# Changing a minibinder against a bacterial adhesin head domain

Target, a putative auto-transporter adhesin head GIN domain-containing protein: MSPARVSILSSFLLFAACAHAQEPKDSASASAQQRGGQSIEVADFDEVSVSHGIKAEVKVGPKSVRLEGPAELVSRIQLEVDDGELHTRVDKSAFNKFRGGSVRLYISSPRIEGIHASGGSRVDAEASRTDKFEVEASGGSIVKVRGVDARQVEAEASGGSDVTLSGQATDLDVEVSGGSTLRALDVKGVKTLDAEASGGSRVEADATERISGEASGGSTLQLVSRPSRNEVTSSGGSRILYKD

Starting binder, 76 residues: DDDDDDDDDDELDQLIIRILQEQARISERLEEILERNPGNKELKRIVVRILRVMMIIKEILHELREEMDEEEERRR

The binder's two helices lie across the target's glycine-rich loops, including those bearing Gly120, Gly140, Gly160, Gly178, Gly200 and Gly237. Neighbouring target strands supply Lys55, Arg104, Arg122, Ile142, Asp162 and Arg239. All structures and binding outcomes here are computed, not measured.

Each mutant changes the incumbent, the best binder so far, and its changes are kept only if it does better.

## 1. L51W and H62Y

In the model, do L51W and H62Y tighten or loosen the complex?

Result: They loosen it greatly. In the incumbent's second helix, Leu51 rests on target Gly200, while His62 meets target Ile142 and Asp162 and hydrogen-bonds to the Gly160 backbone. The mutant cannot be placed reliably. Either larger ring might prevent a close fit.

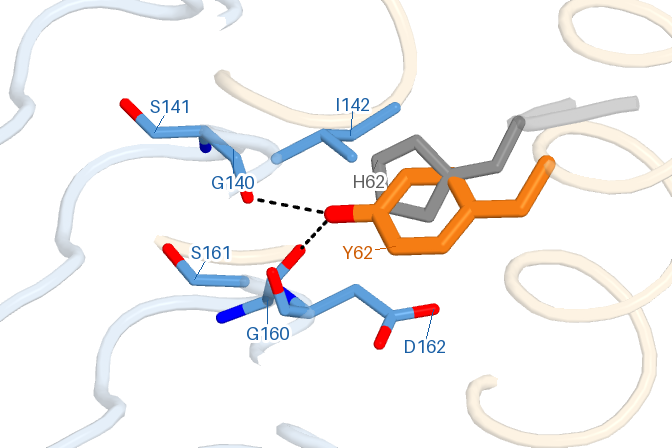
H62Y near Ile142, Gly160 and Asp162, with the old side chain gray, the new orange and target residues blue. Each close-up shows one of several predicted models, with close polar atoms joined by dashes; the discussion ignores those that don't recur across predictions.

## 2. E59S and R76S

True or false: E59S and R76S boost predicted affinity.

Result: False; it stays about level. Binder Glu59 only grazes the target. Terminal Arg76 pairs with target Glu68 but also approaches the positive Arg104. Neither serine holds a contact, so lost attraction and relieved repulsion may cancel.

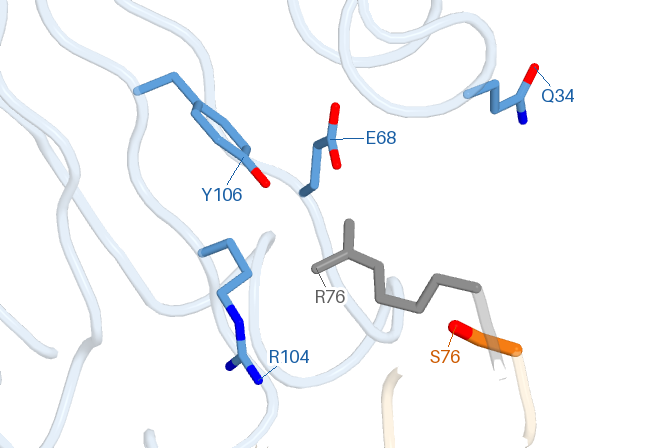
R76S beside target Glu68, Arg104 and Tyr106.

## 3. S27F and E28D

Are S27F and E28D bad news for predicted binding?

Result: Neither good nor bad. On the first helix, Phe27 extends serine's contact with target Gly178 to Gly179, Gly199 and Gly200, while position 28 remains peripheral. Binder Lys44 and Lys58 lose glycine contacts, possibly offsetting the gain.

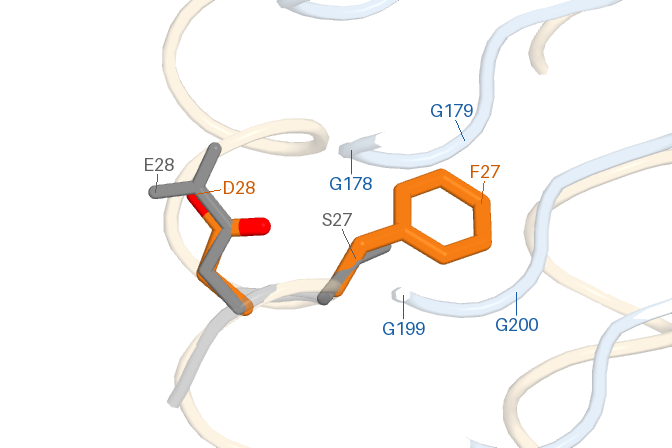
S27F and E28D by target Gly178, Gly179, Gly199 and Gly200.

## 4. D10E and L34K

Do D10E and L34K leave modelled binding unaffected?

Result: No, it drops. The longer Glu10 trades aspartate's hydrogen bonds with target Ser102 for bonding to the Gly101 backbone. Lys34 only skims target Gly217, which leucine covers. Either disturbance could be responsible.

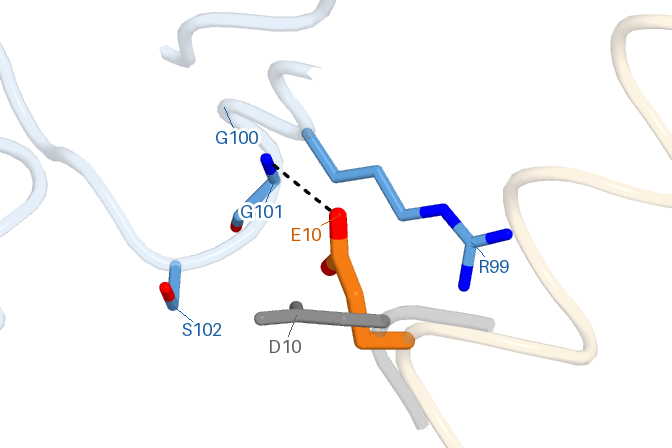
D10E along target Arg99, Gly101 and Ser102.

## 5. V48I and L51M

Do V48I and L51M tighten or loosen the computed complex?

Result: Neither, to any clear degree. Ile48 keeps valine's contact with target Gly237, and flexible Met51 reaches beyond Gly200 to target Gly199 and Gly217. Similar nonpolar side chains seem interchangeable here.

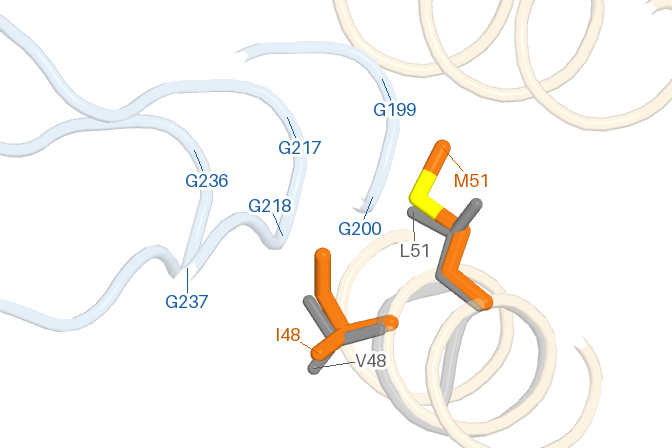
V48I and L51M against target Gly199, Gly200, Gly217 and Gly237.

## 6. E28S and V48Q

True or false: E28S and V48Q raise expected affinity.

Result: False; it falls. Ser28 gives up a faint contact with target Gly178. Gln48 adds a hydrogen bond to the target's Gly237 backbone, but binder Glu31 loses packing against Ser198 and Gly199. The new bond may not repay burying a polar group.

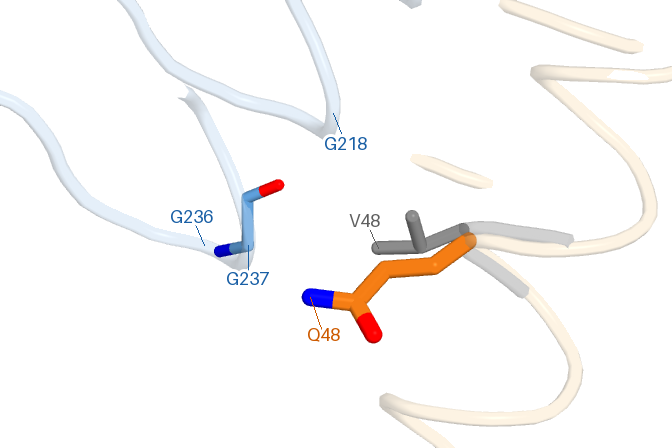
V48Q next to target Gly236 and Gly237.

## 7. D6E and Q21T

Do D6E and Q21T spell trouble for predicted binding?

Result: No, it is much the same. Glu6 hydrogen-bonds to target Ser102, which aspartate does not engage, while the shorter Thr21 loses glutamine's bond to the target's Gly139 backbone. These effects may balance.

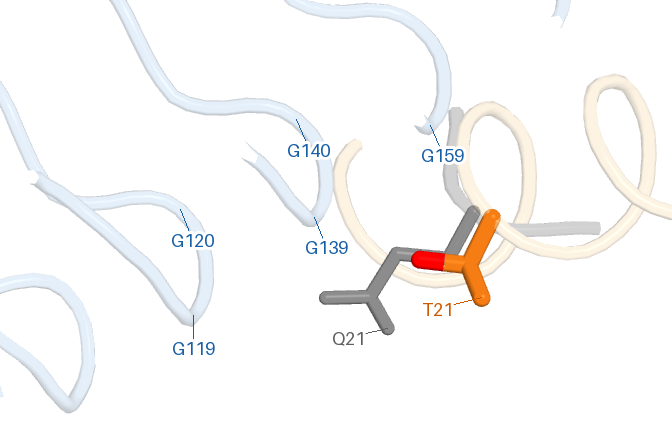
Q21T near target Gly139 and Gly140.

## 8. S27N, L51E, H62I and E73Q

Is computed binding unaffected by S27N, L51E, H62I and E73Q?

Result: No, it weakens. Asn27 gains a hydrogen bond to the target's Gly199 backbone as binder Glu31 loses its own. Glu51 puts a charge against target Gly200, Ile62 cannot hydrogen-bond to Gly160, and Gln73 forfeits the salt bridge with target Arg104. Any of these could contribute.

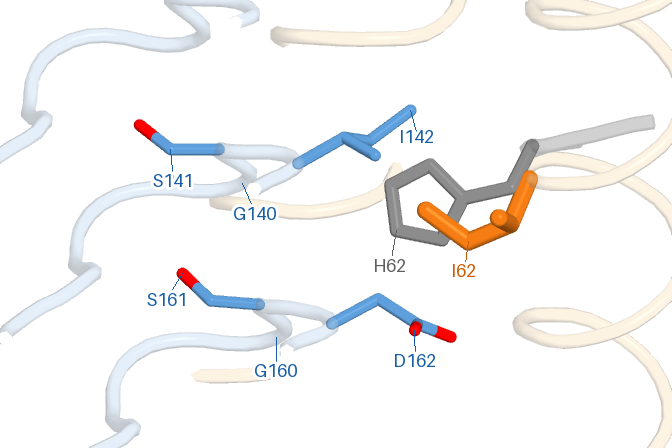
H62I beside target Ile142, Gly160 and Asp162.

## 9. A24F and R52G

In the model, do A24F and R52G tighten or loosen the complex?

Result: They loosen it. Phe24 touches target Gly159 and Gly178 as alanine does, but binder Gln21 and Glu11 lose their bonds to Gly139 and Arg99. The ring may lift the first helix. Gly52 removes a repulsion from target Arg239, though glycine tends to destabilize helices.

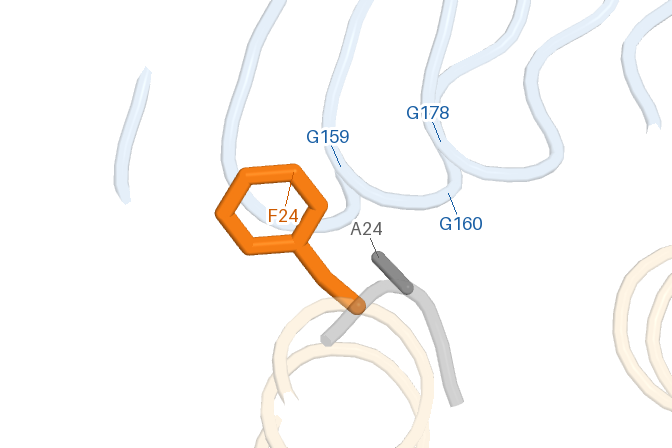
A24F over target Gly159, Gly160 and Gly178.

## 10. R52D and E72A

True or false: R52D and E72A boost predicted affinity.

Result: True, it rises, and this mutant becomes the incumbent. Asp52 makes no lasting contact in this model, but it removes the positive charge facing target Arg239, a plausible benefit. Ala72 surrenders salt bridges with target Lys55 and Arg104, which therefore look dispensable.

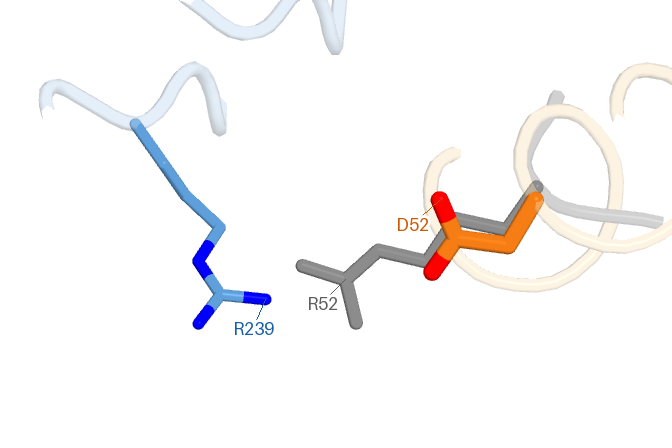
R52D opposite target Arg239.

## 11. Q14F and K44E

Are Q14F and K44E bad news for modelled binding?

Result: No, they are good news, and both carry forward. Where glutamine only brushes the target, Phe14 lies against Lys97 and Arg99, whose long side chains suit an aromatic ring. Glu44 keeps lysine's contact with target Gly237, adds Gly236 and hydrogen-bonds to the Gly237 backbone. Either or both may help.

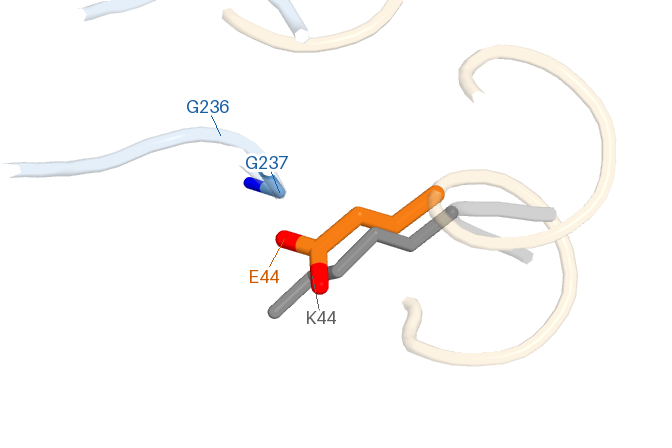
K44E at target Gly236 and Gly237.

## 12. D3E and D69F

Do D3E and D69F leave predicted binding unaffected?

Result: Yes, essentially. Position 3 stays clear of the target. Phe69 replaces aspartate's salt bridges to target Lys55, Arg104 and Arg122 with packing against the same residues, apparently an even trade. Binder Glu66 also loses its pairing with target Lys144.

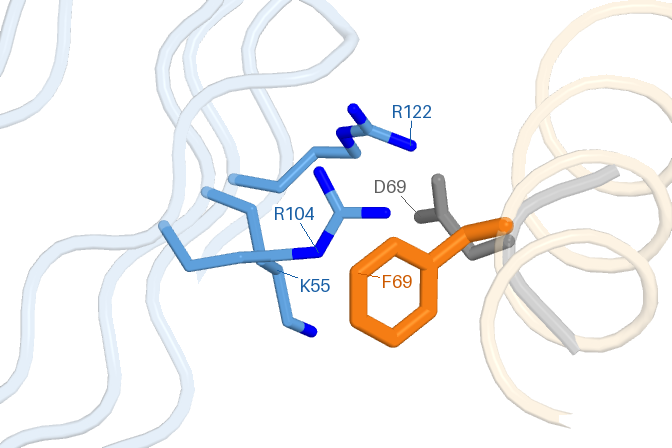
D69F among target Lys55, Arg104 and Arg122.

## 13. D13E, E31A, H62N and D69F

Do D13E, E31A, H62N and D69F tighten or loosen the modelled complex?

Result: They tighten it, giving a new incumbent. The longer Glu13 forms a salt bridge with target Lys55, as Phe69 again swaps its bridges for packing. Ala31 sheds glutamate's hydrogen bonds but stays on target Gly217. Compact Asn62 loses the Gly160 bond while retaining target Ile142 and a hydrogen bond to Asp162.

Binder Glu28 and Leu34 now engage target Gly178 and Gly217, so smaller side chains may let the helices settle. No single change can be credited.

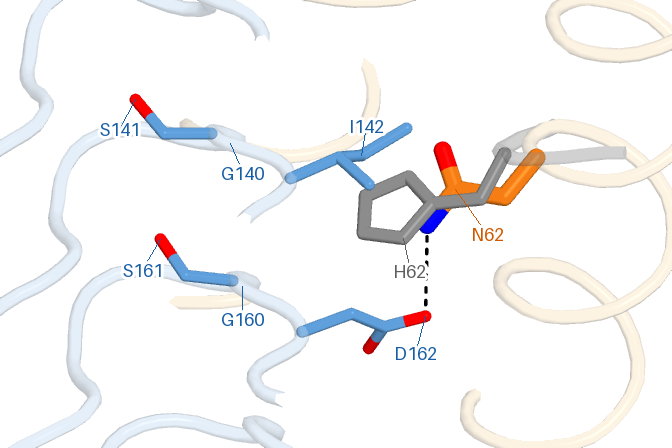
H62N by target Ile142, Gly160 and Asp162.

## 14. D4E and L43I

True or false: D4E and L43I increase computed affinity.

Result: False; it holds roughly steady. Both changes are conservative, and neither position engages the target before or after.

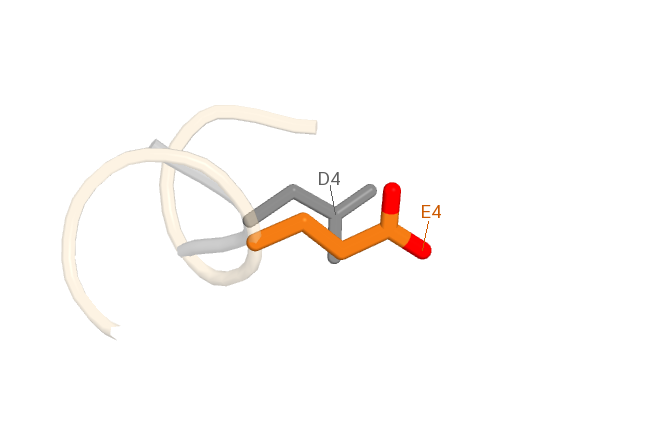
D4E, with no target residue near enough to draw.

## 15. I17L, L20S, A31N and E73W

Do I17L, L20S, A31N and E73W bode ill for predicted binding?

Result: Yes, it falls sharply. Leu17 keeps target Gly120 and adds Gly140, Ser20 loses leucine's slight contacts, and Asn31 shifts from target Gly217 to Gly199. Trp73 touches target Arg104 without glutamate's salt bridge. Binder Asp10 and Ala24 also lose contacts, suggesting a displaced first helix, though the cause is not isolated.

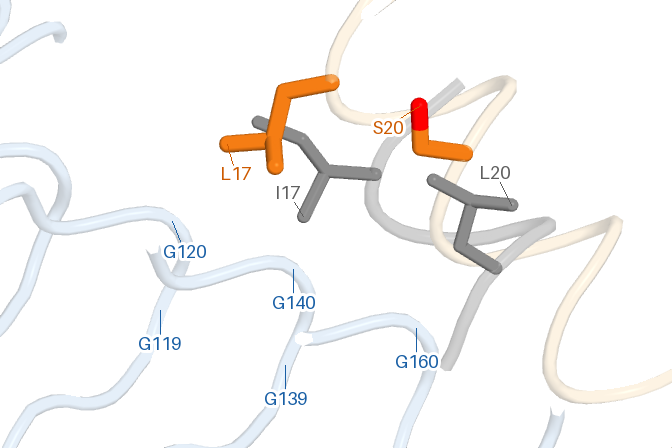
I17L and L20S near target Gly120, Gly140 and Gly160.

## The final binder

Mutant 13 is the best overall, with a confidently modelled interface and far better predicted binding than the start. It carries D13E, Q14F, E31A, K44E, R52D, H62N, D69F and E72A.

Final sequence: DDDDDDDDDDELEFLIIRILQEQARISERLAEILERNPGNKELERIVVRILDVMMIIKEILNELREEMFEEAERRR

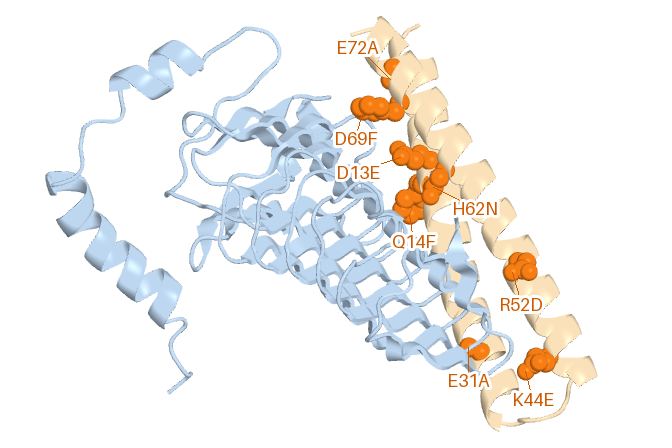
The final complex, with the target pale blue, the binder pale orange and changed side chains as orange spheres.

## What this target wants

The predictions favor small or aliphatic side chains over the target's glycine loops, where exposed backbone offers little depth: binder Ile17, Ala24, Ala31, Leu34, Val48, Leu51 and Met55. Binder Asp10, Gln21, Glu28, Glu44 and Arg65 hydrogen-bond to the loop backbones, while Lys58 and compact, polar Asn62 engage target Asp162.

The target's basic residues suit acidic partners. In the final model, binder Glu11 pairs with Arg99, Glu13 with Lys55, Asp52 with Arg239, Glu66 with Arg122 and Lys144, and Glu73 with Arg104. Aromatic rings at binder positions 14 and 69 can also lie against these basic side chains.

Since changes come in groups, the cautions are inferences. The predictions lean against large rings at binder positions 24, 51 and 62, polar or charged replacements at 34, 48 and 51, a positive charge at 52, and loss of the acid at 73.